Biochemist: How does a nanobody grip a site that mixes greasy helical side chains, exposed strand backbone and polar loops? The target is a cystatin domain-containing protein from Phaseoleae.

Target: MAALRWTPAVTLAVTMLACVLFSASHGTMLGAKTEITDVKRNKEVQDLGSFSVEEHNRMLRQALKGMSEETKFVEVVEAQKQMVSGTKYYLKISATQSGNPVMFDSVVVVQPGLASKDLLSFAPSSQKKT

Starting nanobody: QVQLVESGGGLVQAGGSLRLSCAASGRTVSDYTMGWFRQAQGKEREFVATIVRGTDFTYYTNSVKGRFTISRDDATNTVYLQMNSLKPEDTAIYYCAATTPNDVVDAFLPEKYDYWGQGTQVTVSS

A model of the two together, with the target as the first chain:
Amino acid sequence: MAALRWTPAVTLAVTMLACVLFSASHGTMLGAKTEITDVKRNKEVQDLGSFSVEEHNRMLRQALKGMSEETKFVEVVEAQKQMVSGTKYYLKISATQSGNPVMFDSVVVVQPGLASKDLLSFAPSSQKKT
Amino acid sequence: QVQLVESGGGLVQAGGSLRLSCAASGRTVSDYTMGWFRQAQGKEREFVATIVRGTDFTYYTNSVKGRFTISRDDATNTVYLQMNSLKPEDTAIYYCAATTPNDVVDAFLPEKYDYWGQGTQVTVSS
């Protein structure tokens, strides 16, 4: 968390968070999405990215009845979390597919006390490699 | 609400080619994940190919990979399935379908598609 000095960027970020929380008090949202910083060194987040890719590959094998091209995990490059009845993670994942670089967005729910993870969605991002 | 009309089916000899078209109206095809499915007599509807909403990302069932190509033309609001090196086991009714979520696993499951065409028959003779 950056030091709280009243710069335009800090003011905007605080205002945006307040708007999200105010909207949630009107019954439209559960918890606010928050950025996870230093994603590359965050082992828990990187493990969730790897889990997302492994679970996606498992689901592909089930859906396609036989051998499918597998997506290979590289790293999580961005992540957000949202407090629900567990923790919902929104991951932007760098991966390869048939040797080509690809980006995916995943949503994973982690339930406290159960050590369980559920992949809720896994979809290609529109973000292109430069 | 999008409406889908398939065309281009017919009778073709083994080793031949066909191009199926799926003309969309009411909405733009690029706003949907578009899929081709097929149903042979006495079998369940099965996934053939998909092109993911808002991307050029495509997937194919293993039995058609390298022979079939899905494409999207935004100018004509049409999705195509180019079918080359056709085999008798490709004989089926081919359906075009659309869904809004772009989750990759959902793109393979017919029950996840909200909009369907009427189908076009493809028959491959030996």

Structural biologist: It has to cover nonpolar surface while satisfying the polar groups it buries. The structures and binding effects here are all model predictions, not experimental findings. Numbering is sequential along each chain, and each mutant is compared with the template, the best design so far.

Biochemist: What does V104I in the binder's CDR3 do?

Structural biologist: V104 rests against target H56, A123 and P124, and its backbone hydrogen-bonds to that of F122. The mutation is predicted to weaken binding. No reliable pose emerges, so the cause is unclear.

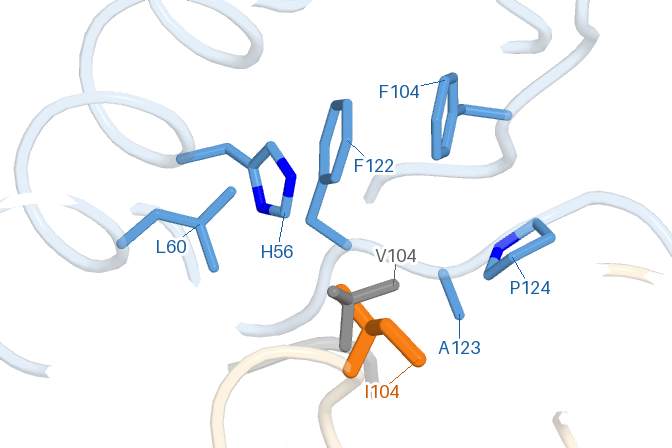
V104I near target H56, F122 and P124, with the old side chain gray, the new one orange and target residues blue. Here and below, any dashes link polar atoms that lie close in one sampled model; some don't hold up in repeat predictions, and the text doesn't count them.

Biochemist: And F57M/Y59L in CDR2?

Structural biologist: Binder F57 covers target V102, F104 and P124, while Y59 hydrogen-bonds to target Q97. The pair is computed to be unfavorable. Its placement is uncertain; losing aromatic surface may matter, but neither mutation can be blamed individually.

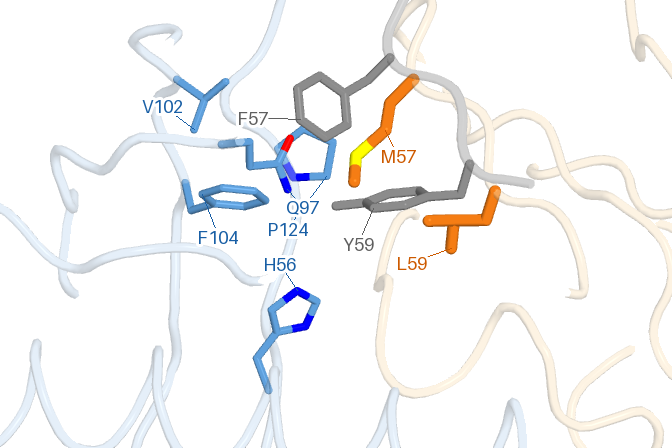
F57M/Y59L with target Q97, V102, F104 and P124.

Biochemist: What about V105W in CDR3?

Structural biologist: V105 leans on M59 of the target helix. Tryptophan is predicted to weaken binding. The complex cannot be modelled confidently, though the indole may simply be too bulky.

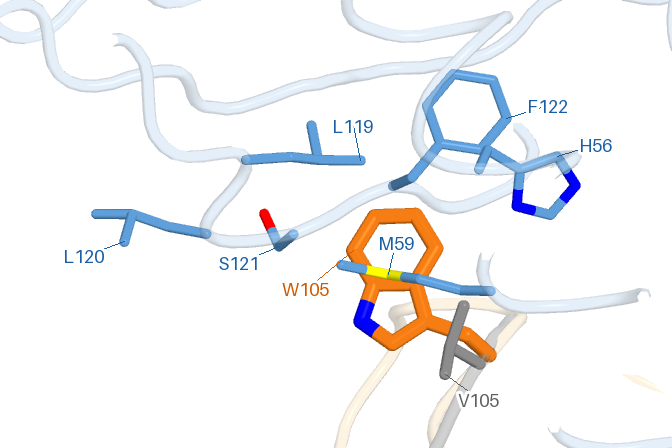
V105W laid onto the earlier design's pose, near target H56, M59 and F122.

Biochemist: How does T55S in CDR2 fare?

Structural biologist: T55 only grazes target S125, yet serine is computed to be unfavorable. There is no dependable pose, and that faint contact doesn't explain the result.

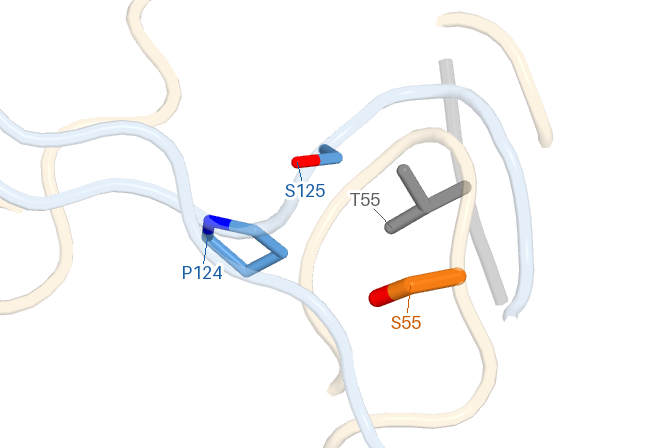
T55S beside target P124 and S125.

Biochemist: Suppose the binder carries V104N.

Structural biologist: That replaces the valine lying against target H56, A123 and P124. The prediction is weaker binding. The pose is unresolved, but an amide would plausibly pay to shed water in this largely nonpolar spot.

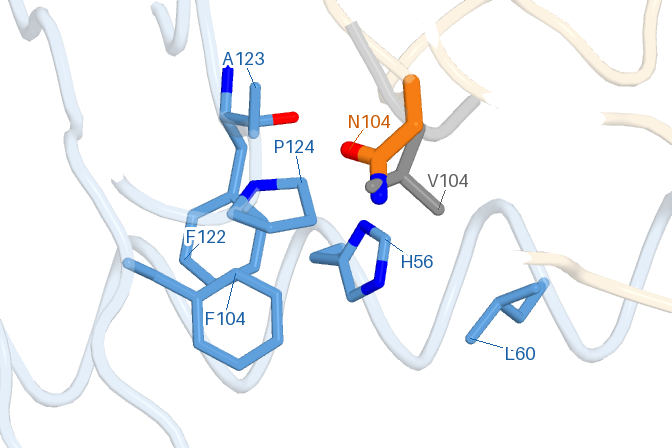
V104N among target H56, F122, A123 and P124.

Biochemist: And N102Y in CDR3?

Structural biologist: N102 brushes target F122, A123 and P124. Tyrosine is computed to be unfavorable. With no trustworthy pose, I can only suggest that the ring fits poorly beside the strand.

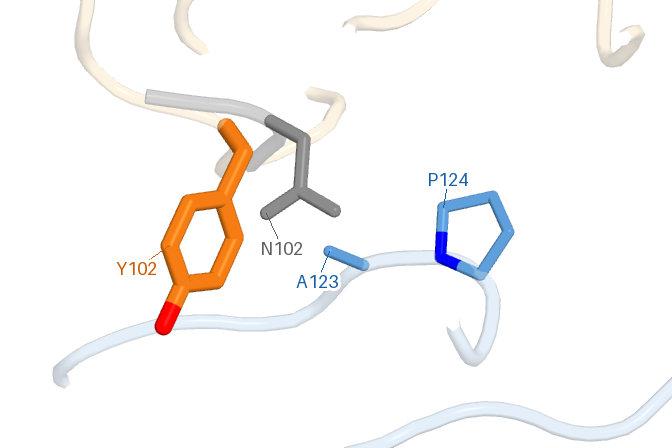
N102Y near target A123 and P124.

Biochemist: What happens with S30Y/D103N?

Structural biologist: S30, in CDR1, has no lasting target contact. D103, in CDR3, touches target S121 and hydrogen-bonds to the F122 backbone. Together the mutations are predicted to strengthen binding, and this becomes the template. Y30 now lies against target K129, while N103 keeps the S121 contact without the hydrogen bond. A ring along the lysine's hydrocarbon stem could help, but this mutant cannot apportion credit.

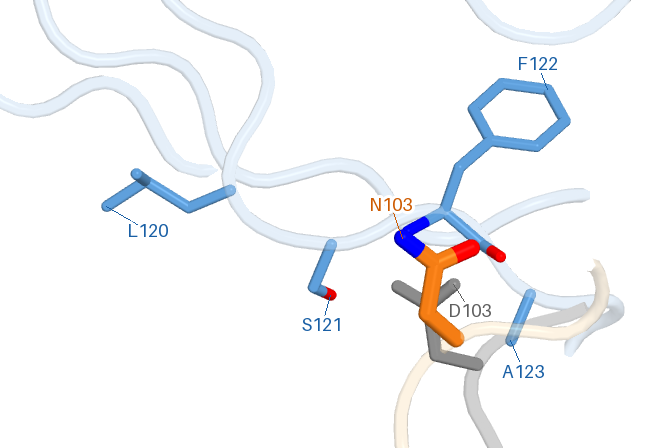
D103N beside target L120, S121 and F122.

Biochemist: How does V104I behave on this template?

Structural biologist: Here valine contacts target H56 and P124 and pairs with the F122 backbone. Binding is predicted to be essentially unchanged, so valine stays. Isoleucine keeps the pairing and touches F122, A123 and P124. Binder N102 and N103 gain hydrogen bonds to the backbones of target F122 and L120, without evident benefit.

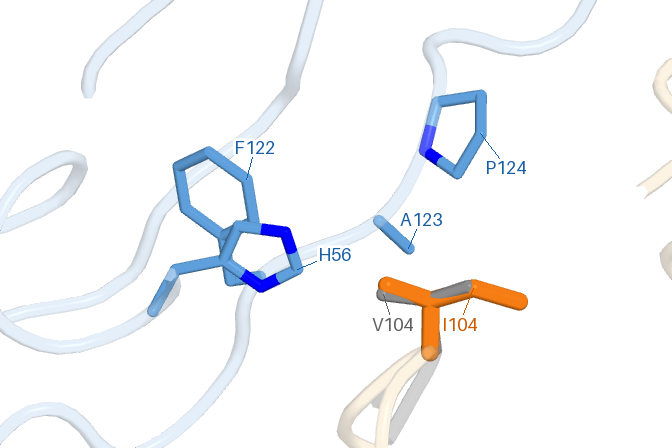
V104I with target H56, F122, A123 and P124.

Biochemist: What about F108L in CDR3?

Structural biologist: F108 sits on L60 and L64 of the target helix. Leucine is predicted to strengthen binding greatly and joins the template. It contacts both leucines plus A63, although binder V104 loses target H56. A smaller, branched side chain probably nests among the helical side chains better than a flat ring.

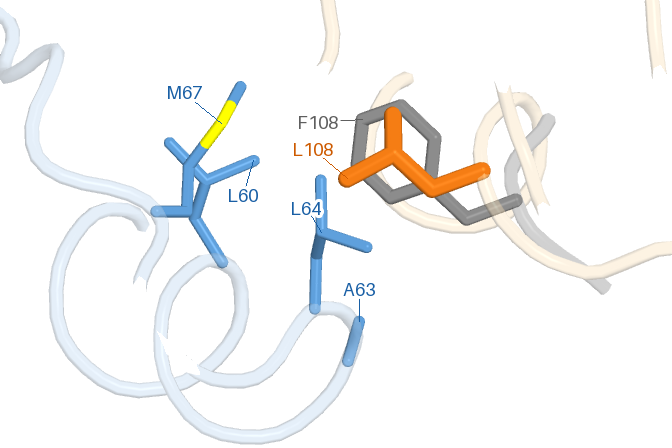
F108L against target L60, A63, L64 and M67.

Biochemist: And V104I with that leucine in place?

Structural biologist: Valine now touches target F122, A123 and P124, still with its backbone pairing. The computed effect is neutral, and valine is retained. Isoleucine reaches the target's H56 and F104, while binder L109 loses target A63. Gains and losses may cancel; in no background tried is the extra carbon an advantage.

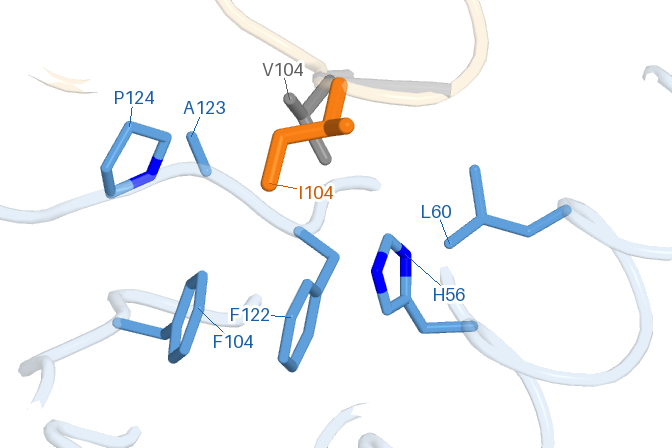
Binder V104I near target H56, F104, F122 and P124.

Biochemist: What does N102P do?

Structural biologist: The asparagine skims target S121, F122 and A123. Proline is computed to be unfavorable. It makes the same light contacts, but binder L109 slips off target A63. Proline restricts the backbone and lacks an amide hydrogen, so it may disturb CDR3's shape.

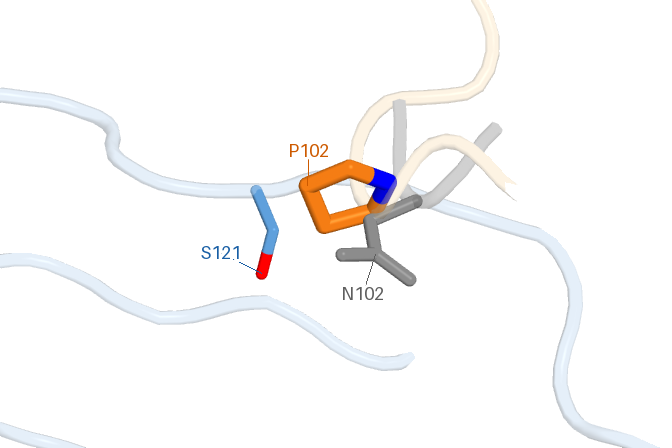
N102P beside target S121.

Biochemist: And Y59F?

Structural biologist: In this template, binder Y59 hydrogen-bonds to target H56 and contacts L60. Predicted binding hardly moves, so tyrosine remains. Phenylalanine lies against target L60, L64 and E69; binder V104 trades A123 for H56, and L109 loses A63. The hydroxyl appears dispensable when the ring still finds a surface.

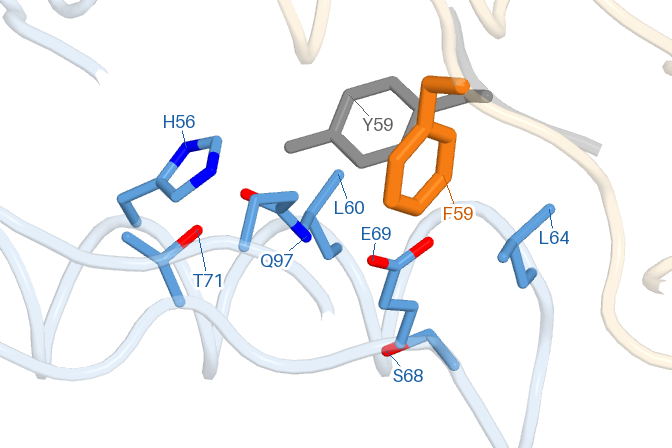
Y59F with target H56, L60, L64 and E69.

Biochemist: How about D56Q/Y59H, both in CDR2?

Structural biologist: D56 has only a glancing contact with target Q127, and Y59 engages H56 and L60. This mutant is predicted to weaken binding. Q56 settles against Q127, H59 contacts target E69 instead of L60, and binder V104 loses A123. Uncovering L60 could be costly, though the two mutations aren't separated.

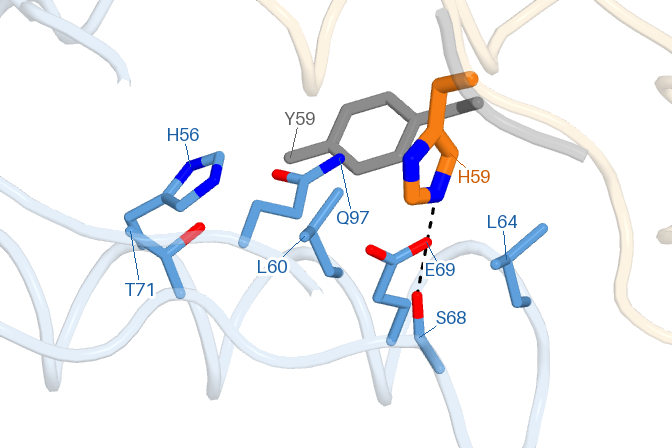
Y59H near target H56, L60 and E69.

Biochemist: What comes of T55Y/V104Y?

Structural biologist: Both binder residues touch target P124, and V104 also meets F122 and A123. The combination is computed to be strongly unfavorable. No credible pose results. Either ring, or both, might crowd the surface around P124.

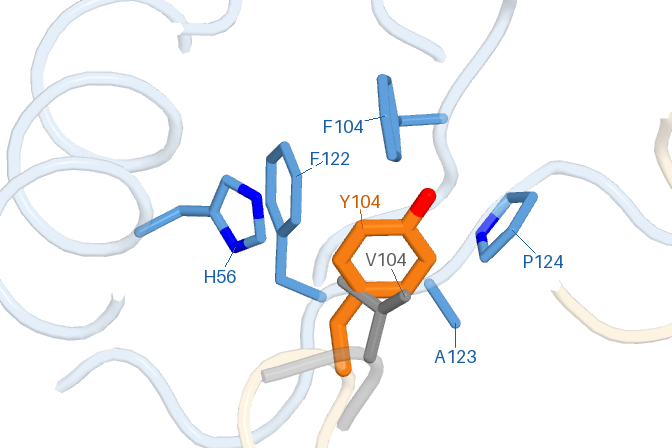
V104Y near target H56, F122, A123 and P124.

Biochemist: And Y59D alone?

Structural biologist: It removes the tyrosine that meets target H56 and L60. Weaker binding is predicted. Aspartate scarcely reaches target S68 and Q97, while binder V104 and L109 shift contacts as they do with Y59F. Since phenylalanine is tolerated, the likely costs are lost ring packing and a negative charge near target E69.

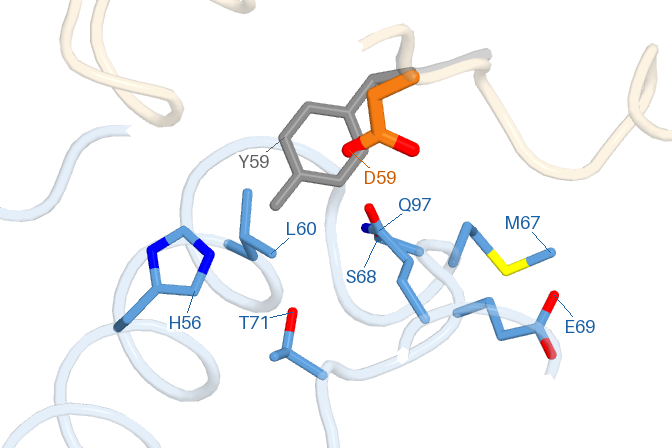
Y59D with target L60, S68, E69 and Q97.

Biochemist: What about N103D, the starting residue?

Structural biologist: N103 makes only faint contact with target M59, L120 and F122. Aspartate is computed to be favorable, giving a new template. It hydrogen-bonds to the F122 backbone again, plausibly because a carboxylate is a stronger acceptor. Binder Y59 gains target E69, N102 gains A123, and V104 exchanges A123 for H56. This suggests S30Y drove the earlier joint gain, although the background has changed.

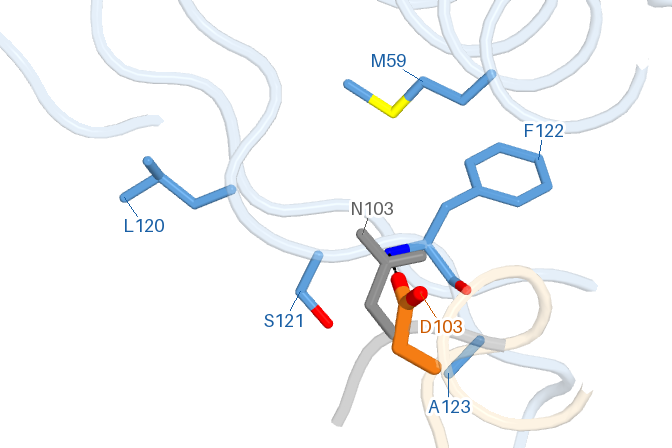
N103D beside target M59, S121 and F122.

Biochemist: And G54N in CDR2?

Structural biologist: G54 forms a backbone-to-backbone hydrogen bond with target Q127. Asparagine is predicted to leave binding about the same, so glycine stays. The bond persists, presumably because it needs no side chain.

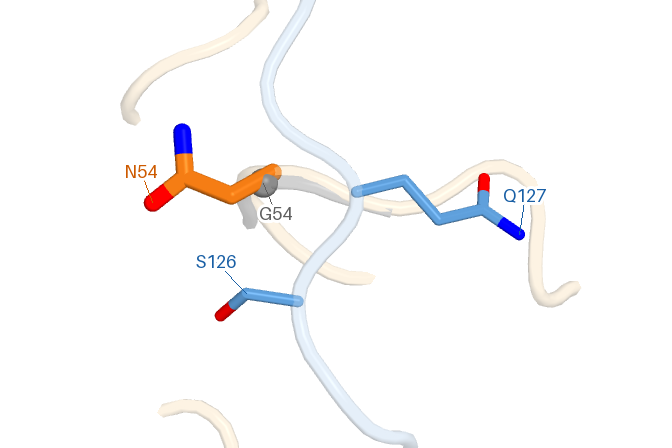
G54N next to target S126 and Q127.

Biochemist: Which design comes out best overall?

Structural biologist: The starting nanobody with S30Y/F108L. It is predicted to bind far more strongly than the start, with a confidently modelled interface.

Final nanobody: QVQLVESGGGLVQAGGSLRLSCAASGRTVYDYTMGWFRQAQGKEREFVATIVRGTDFTYYTNSVKGRFTISRDDATNTVYLQMNSLKPEDTAIYYCAATTPNDVVDALLPEKYDYWGQGTQVTVSS

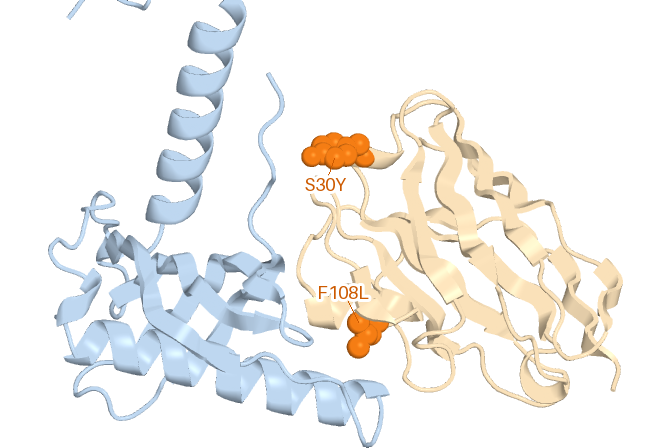
The final complex, target pale blue and binder pale orange, with side chains that differ from the start as orange spheres.

Biochemist: So what does this target want from a binder?

Structural biologist: The predictions favor compact nonpolar side chains in CDR3: L108 on target A63 and L64, V105 on M59 and L60, and V104 against H56 and P124. The target's F122 backbone takes hydrogen bonds from the V104 backbone and from D103, where aspartate is preferred to asparagine.

In CDR2, they favor tyrosine or phenylalanine at 59, over target L60. Binder F57 covers target V102, F104 and P124, while V52 and T55 also rest on P124 and G54 pairs with the Q127 backbone. In CDR1, Y30 lies along target K129 and hydrogen-bonds to that same backbone. Framework K65 and D74 form salt bridges with target E69 and K129, though neither is varied.

The predictions argue against tryptophan at binder position 105, asparagine at 104, tyrosine or proline at 102, serine at 55, aspartate at 59, and tyrosines at 55 and 104 together. Close fit appears to matter more here than added bulk.